# Reading a nanobody interface, one mutation at a time

The starting design is a 122-residue nanobody that sits with all three CDR loops against its target, an ABC-type amino acid transport/signal transduction system protein from Pseudomonadota.

Target sequence: MISSLGKNAEREKVIDFSRAYAPFFLGVFGPKGAELKDAAALSGKSIGVTRGAVEDMVLTSVAPQAAQIKRYEDNNTTLSAYLSGQVQYVATGNLVVAAISRQNADKAPVPSFMLKDSPCFIGLKKNEPALKAKVDTLIEQGIKDGTLNGLSEKWLKAPLPASLGA

Starting design: EVQLVESGGGLVQPGRSLTLSCAASGFTIIGKILGWYRQAPGKQRELVAAILDRFTNYADSVKGRFTISRDNAKNSIYLQMNSLRPEDTALYYCALLRWFQNLLSSSDYAYWGQGTQVTVSS

Here is the predicted structure of the unmutated complex.
Amino acid sequence: MISSLGKNAEREKVIDFSRAYAPFFLGVFGPKGAELKDAAALSGKSIGVTRGAVEDMVLTSVAPQAAQIKRYEDNNTTLSAYLSGQVQYVATGNLVVAAISRQNADKAPVPSFMLKDSPCFIGLKKNEPALKAKVDTLIEQGIKDGTLNGLSEKWLKAPLPASLGA
Amino acid sequence: EVQLVESGGGLVQPGRSLTLSCAASGFTIIGKILGWYRQAPGKQRELVAAILDRFTNYADSVKGRFTISRDNAKNSIYLQMNSLRPEDTALYYCALLRWFQNLLSSSDYAYWGQGTQVTVSS
């Protein structure tokens, strides 16, 4: 069984995980050409985030008091607020943005700065050490030969972080 | 295997303090999202506090009274509960959360401990 993070919560109660195979990070995203350097630059800006998401916690902790954080009920609503101009920036995961980029390349936000990284893992059925070893080996080979970096650049618009190669 | 073991619950009078501990094994807590949730009888499990490295989040009902913290050397997180009230009576769970999980929902993405009972009563 292979699944991306966040798709089936019930299976994660009984599954194991591979080594990391793709970058996942939480970031501030916004218009091309208006990239912010860091959280301090959010002063006086409006930024959307999904209420109760991990990015809500991280953003709230680092954003300046003058940042206007607007909270929405889910990722779709948050991104719609950005796309409609209700907020100038959005705090979300890079994989959420990648999905939009495939559907709406012209309007997709670009990264300004990273809030937190968290590598992706493949979910595995528990107590399957031979399968885990095979999956980890395939991931290792894909990192070593550049295959995963190529896919990361193609689908996530970012190079594979060096930390995955460690 | 992932294990989370809560301790420190008990019966206390209103206004008193209590510290809950959660010892983690099978993974390092560094870089992980951990939290305390509670469930009162007949209620849904609700977020109390969450921690990711130096970042924290608190339910409005506990802000200013409860403090979540962690000790990387002991691979443990803690919940300091001050000024306890009868409405804080609940079974308290430690949880290892996923990056994509909404912290406020009763999601099935978390790994849960067995819980420790806190009862605030005269």

Numbering is sequential along each chain, without any antibody scheme. CDR1 touches target Val54, while CDR2 lies between target Lys116 and the helix carrying Met57. CDR3 spans the target's Arg51–Gly52 loop and the strands bearing Phe24 and Ser118.

Every structure and outcome here is computed, with nothing measured in a laboratory. Each mutant is made from, and compared with, the best design so far, called the reference.

## 1. Asparagine in place of Phe55

Problem: Phe55 in CDR2 rests on target Val58, Ser61 and Val62. Would you keep the asparagine mutant or drop it?

Solution: Drop it; predicted binding suffers. No reliable placement emerges, and a small polar amide probably covers this largely nonpolar helix face poorly.

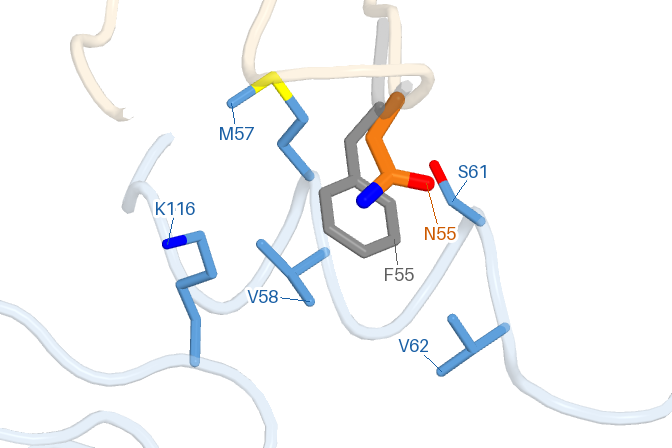
Asparagine (orange) in place of Phe55 (gray), overlaid near target Met57, Val58, Ser61, Val62 and Lys116 (blue). In every panel, a dashed line is a polar contact in that particular model; the text goes by what most predictions agree on, which may be fewer bonds.

## 2. Arginine in place of Asn57

Problem: Asn57 in CDR2 leans on target Met57. Is arginine here harmful or helpful?

Solution: Helpful, the prediction suggests, and this mutant becomes the reference. Arginine keeps that contact and adds a salt bridge to target Asp56. The binder shifts, bringing its Phe55 against target Met57 too. The longer side chain's reach may matter as much as its charge.

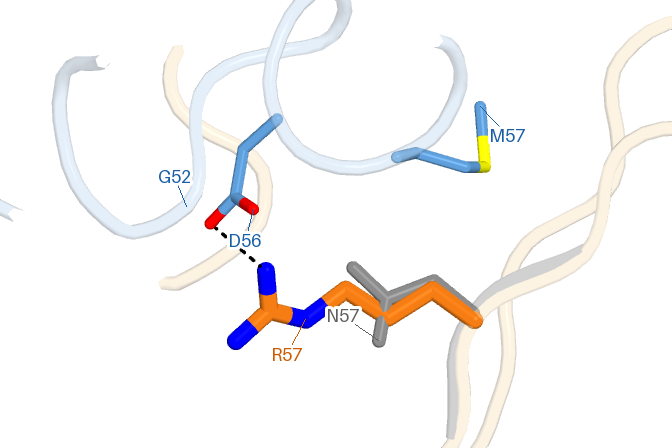
Arginine in place of Asn57, with target Gly52, Asp56 and Met57.

## 3. Lysine in place of Gln101

Problem: Gln101 in CDR3 grazes target Val54. Would you estimate that lysine improves, impairs or maintains binding?

Solution: It likely maintains it, as modelled, so the reference stays. Lysine only brushes target Ala53 and Val54, while the binder shifts and its Phe100 meets target Leu26. Such a peripheral side chain probably contributes little.

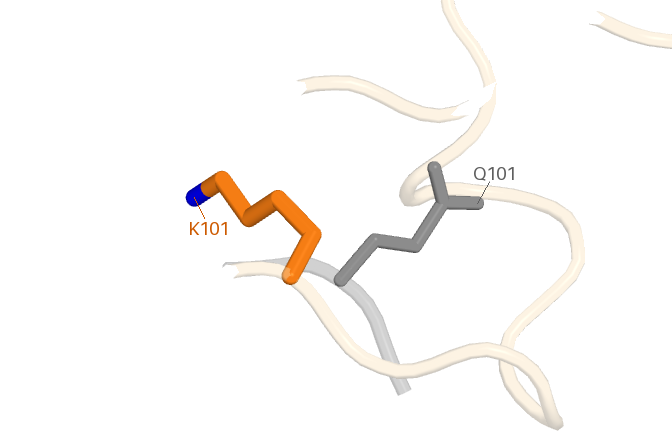
Lysine in place of Gln101, with no target residue near enough to draw.

## 4. Threonine in place of Leu52

Problem: Leu52 in CDR2 sits against target Met57 and Lys116. What would you expect threonine to do to binding, if anything?

Solution: Probably weaken it greatly, by the prediction, so leucine stays. The mutant finds no dependable fit. Shorter, more polar threonine may fail to fill the space between the methionine and the lysine's hydrocarbon stem.

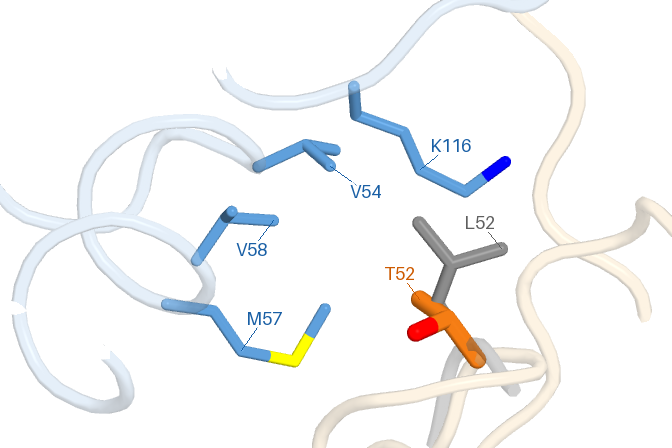
Threonine in place of Leu52, with target Val54, Met57, Val58 and Lys116.

## 5. Isoleucine in place of Asp53

Problem: Asp53 in CDR2 forms a salt bridge with target Lys116. If it became isoleucine, would binding suffer?

Solution: Yes, predicted binding suffers badly, and the mutant is dropped. Its position on the target is uncertain. A hydrocarbon cannot pair with the lysine's positive charge, which likely explains the loss.

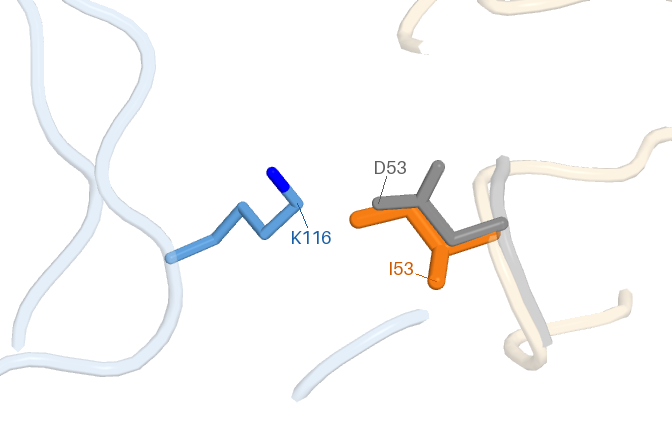
Isoleucine in place of Asp53, with target Lys116.

## 6. Phenylalanine in place of Leu52

Problem: Binder Leu52 touches target Met57 and Lys116. If we introduce phenylalanine, should we expect improvement?

Solution: No, expect no meaningful change; leucine stays. The ring keeps both contacts and adds target Val54 and Val58. As the binder shifts, its Asp53 presses against target Lys116, while its Trp99 loses touch with that lysine. Leucine's hydrophobic bulk seems to be enough.

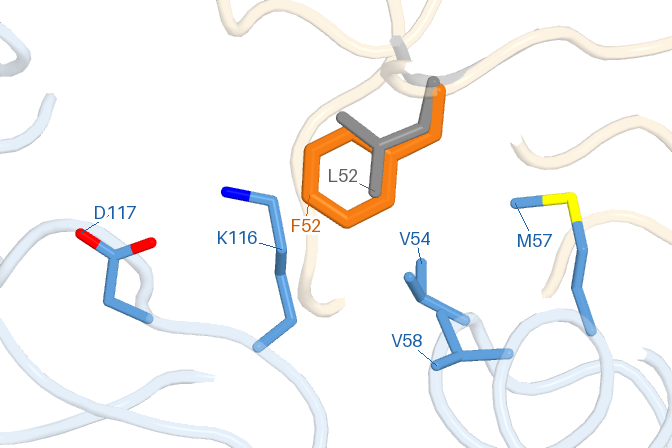
Phenylalanine in place of Leu52, with target Val54, Met57, Val58, Lys116 and Asp117.

## 7. Serine in place of Asp53

Problem: Binder Asp53 pairs with target Lys116. Would you keep a serine mutant or drop it?

Solution: Drop it; predicted binding falls sharply, with no convincing docked arrangement. Serine is small and polar, but its hydroxyl apparently cannot stand in for a charged carboxylate.

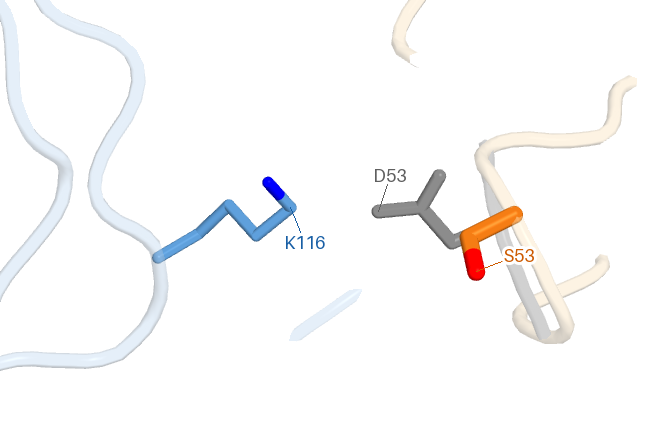
Serine in place of Asp53, with target Lys116.

## 8. Glutamine in place of Asn102

Problem: Asn102 in CDR3 hydrogen-bonds to the backbone of target Arg51 and lies against target Gly52. Is glutamine harmful or helpful?

Solution: Very harmful, going by the prediction, so asparagine stays. No trustworthy complex emerges. Glutamine offers the same amide one carbon farther out, which may overshoot a backbone partner with little freedom to adjust.

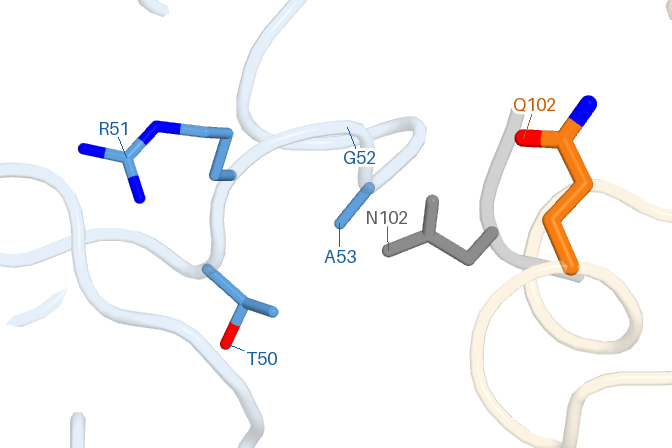
Glutamine in place of Asn102, with target Thr50, Arg51, Gly52 and Ala53.

## 9. Tyrosine in place of Arg57

Problem: Binder Arg57 bridges to target Asp56 and rests on target Met57. Does tyrosine improve, impair or maintain binding?

Solution: It likely maintains predicted binding, and arginine stays. Tyrosine keeps the methionine contact without the salt bridge. Binder Phe100 gains target Leu26 and Ser118, while binder Trp99 loses target Lys116. The bridge therefore seems dispensable, perhaps because packing compensates.

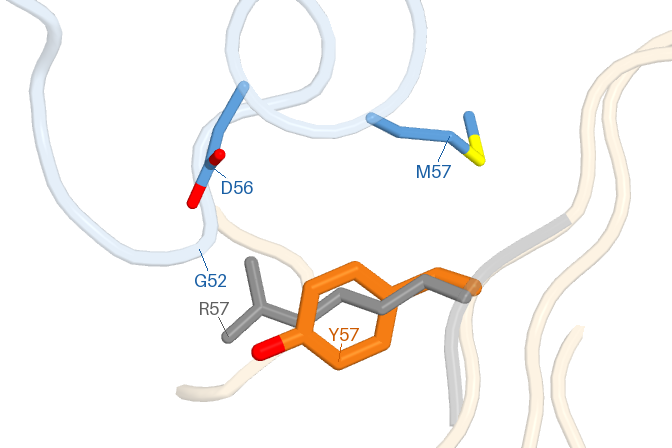
Tyrosine in place of Arg57, with target Gly52, Asp56 and Met57.

## 10. Asparagine in place of Asp53

Problem: Binder Asp53 is salt-bridged to target Lys116. What, if anything, would you expect asparagine to do to binding?

Solution: A severe weakening is predicted, and aspartate stays. The mutant cannot be placed with confidence. Asparagine nearly preserves the shape while removing the charge, making this the clearest sign that the charge matters.

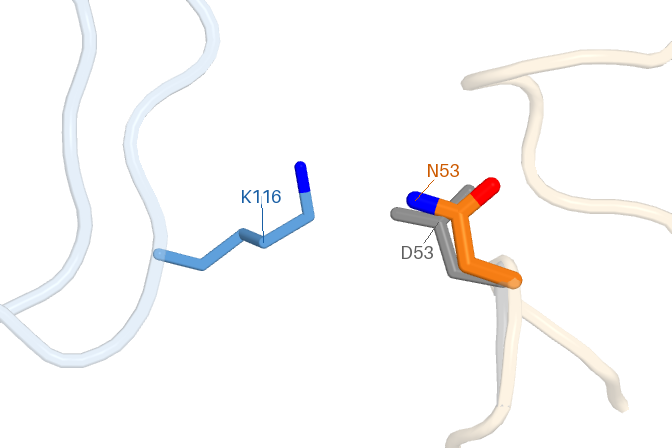
Asparagine in place of Asp53, with target Lys116.

## 11. Valine in place of Phe100

Problem: Phe100 in CDR3 has no consistent target contact in the reference. If it became valine, would binding suffer?

Solution: Yes, computed binding suffers greatly, so phenylalanine stays. No reliable fit appears, and the reference's contacts do not explain why. The ring might support the loop's shape, or supply packing like that seen in mutants 3 and 9.

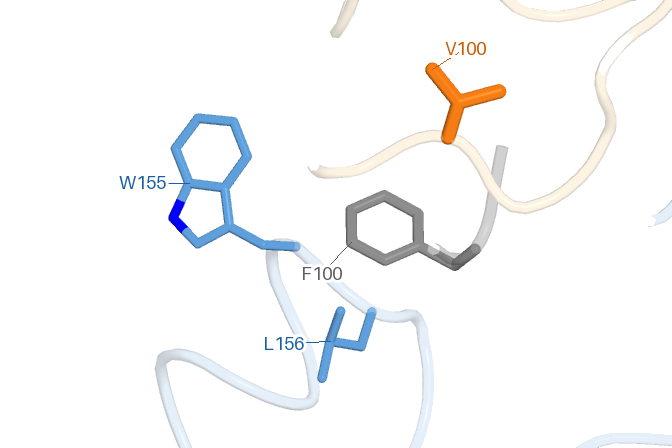
Valine in place of Phe100, overlaid near target Trp155 and Leu156.

## 12. Leucine in place of Phe55

Problem: Binder Phe55 now covers target Met57, Val58 and Ser61. Should we expect leucine to improve the binder?

Solution: No, expect a decline; the reference stands. Leucine touches the same residues, though the binder shifts. Since asparagine also falls short, this helix face may prefer a broad aromatic ring, beyond simple hydrophobicity.

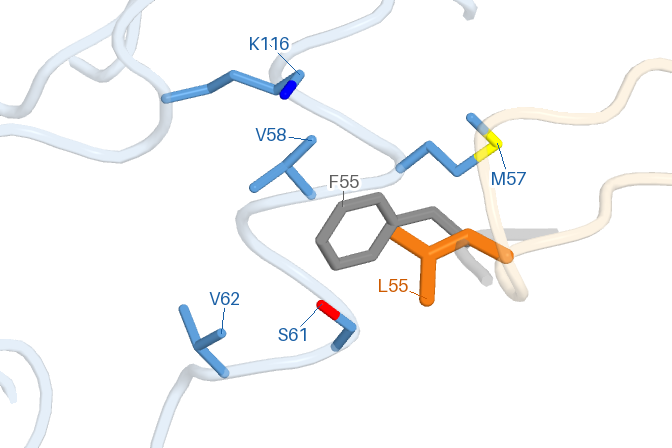
Leucine in place of Phe55, with target Met57, Val58, Ser61, Val62 and Lys116.

## 13. Tryptophan in place of Asn102

Problem: Binder Asn102 engages the target's Arg51 backbone and Gly52. Would you keep a tryptophan mutant or drop it?

Solution: Drop it; modelled binding is far worse, and the placement is unresolved. The bulky indole probably crowds the target loop. Together with glutamine's result, this suggests little room for anything larger than asparagine.

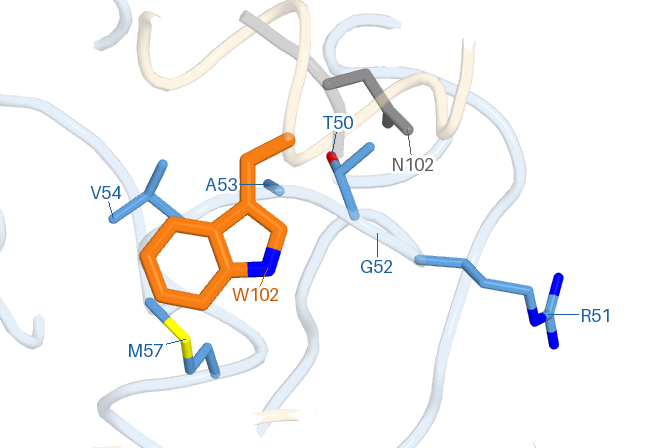
Tryptophan in place of Asn102, with target Thr50, Arg51, Gly52, Ala53, Val54 and Met57.

## 14. Tyrosine in place of Asp53

Problem: Binder Asp53 offsets the charge of target Lys116. Is tyrosine harmful or helpful?

Solution: Apparently very harmful to predicted binding, so aspartate stays. No credible arrangement emerges. Like isoleucine, serine and asparagine, tyrosine is neutral, which is probably their shared shortcoming.

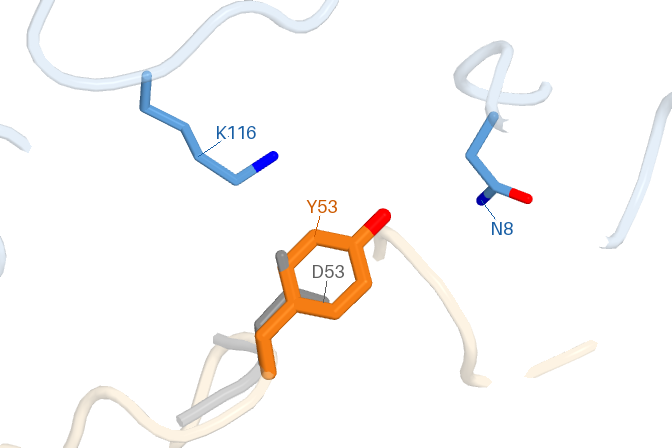
Tyrosine in place of Asp53, with target Asn8 and Lys116.

## 15. Threonine in place of Ile33

Problem: Ile33 in CDR1 presses on target Val54. Would you estimate that threonine improves, impairs or maintains binding?

Solution: It likely improves predicted binding, and this mutant becomes the reference. Threonine only skims target Val54 and Met57. Binder Ile30, Trp99 and Phe100 gain target Asn8, Cys120 and Leu26 respectively, though Trp99 loses target Lys116. A smaller side chain may let the neighbouring loops settle better.

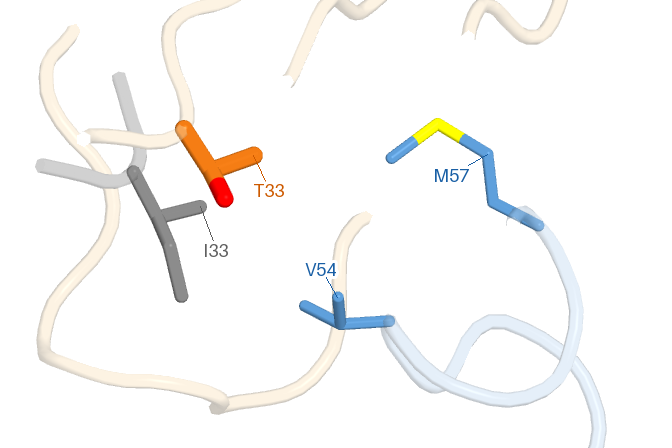
Threonine in place of Ile33, with target Val54 and Met57.

## 16. Phenylalanine in place of Trp99

Problem: Trp99 in CDR3 contacts target Phe24 and Cys120 and hydrogen-bonds to target Ser118. What would you expect phenylalanine to do to binding?

Solution: Probably nothing, as computed, so tryptophan stays. Phenylalanine lies against target Phe24 and Ser118 without the hydrogen bond, and binder Ile30 loses target Asn8. Aromatic packing seems to suffice here.

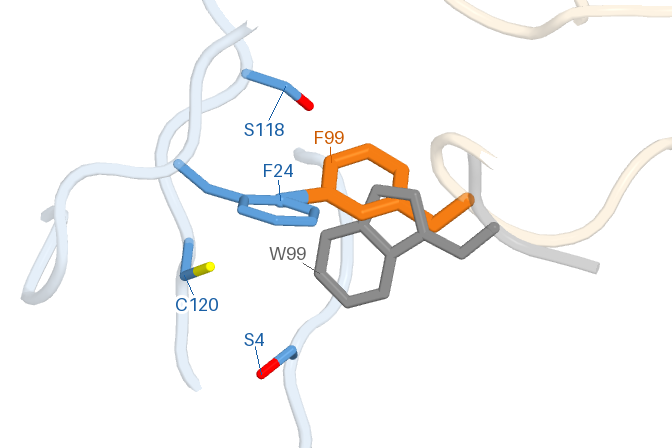
Phenylalanine in place of Trp99, with target Ser4, Phe24, Ser118 and Cys120.

## 17. Arginine in place of Ser105

Problem: Ser105 in CDR3 makes no lasting contact with the target. If it became arginine, would binding suffer?

Solution: No, predicted binding actually improves, and the mutation is kept. Arginine just reaches target Glu73, while binder Ile30 loses target Asn8. Attraction between opposite charges may help, but so slight a contact does not establish the cause.

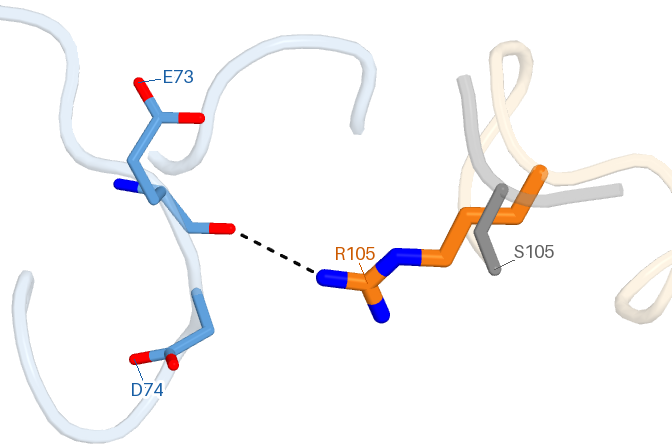
Arginine in place of Ser105, with target Glu73 and Asp74.

## What the predictions favor

The best design overall is mutant 17, which carries Thr33, Arg57 and Arg105. It ranks far above the start, and its predicted interface is moderately confident.

Final design: EVQLVESGGGLVQPGRSLTLSCAASGFTIIGKTLGWYRQAPGKQRELVAAILDRFTRYADSVKGRFTISRDNAKNSIYLQMNSLRPEDTALYYCALLRWFQNLLRSSDYAYWGQGTQVTVSS

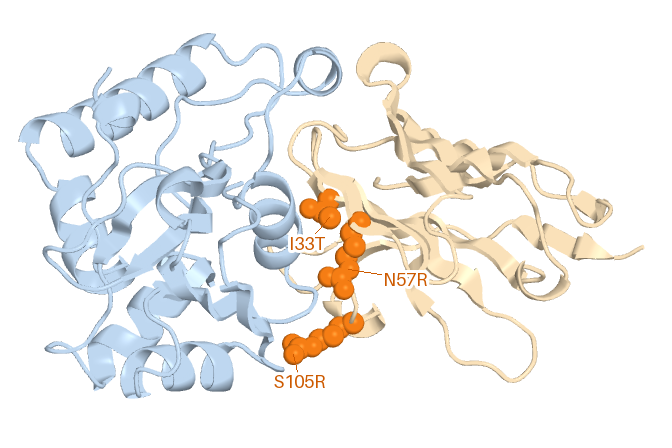
The whole final complex, with the target pale blue, the binder pale orange and side chains that differ from the start as orange spheres.

In CDR2, the predictions favor negatively charged Asp53 facing target Lys116, leucine or phenylalanine beside it at position 52, and aromatic Phe55 on the target helix. Binder position 57 suits a large side chain, arginine or tyrosine, against target Met57.

In CDR3, they favor aromatic rings at positions 99 and 100, which in the final complex both cover the target strands around Phe24 and Ser118. Compact Asn102 holds the backbone of target Arg51, flanked by backbone hydrogen bonds from binder Gln101 and Leu103 to target Val54 and Gly52. Where contact is light, they prefer threonine at binder position 33 and arginine at 105.

They argue against neutralizing the binder's Asp53, enlarging its Asn102, making Leu52 small and polar, or taking the ring from Phe55 or Phe100.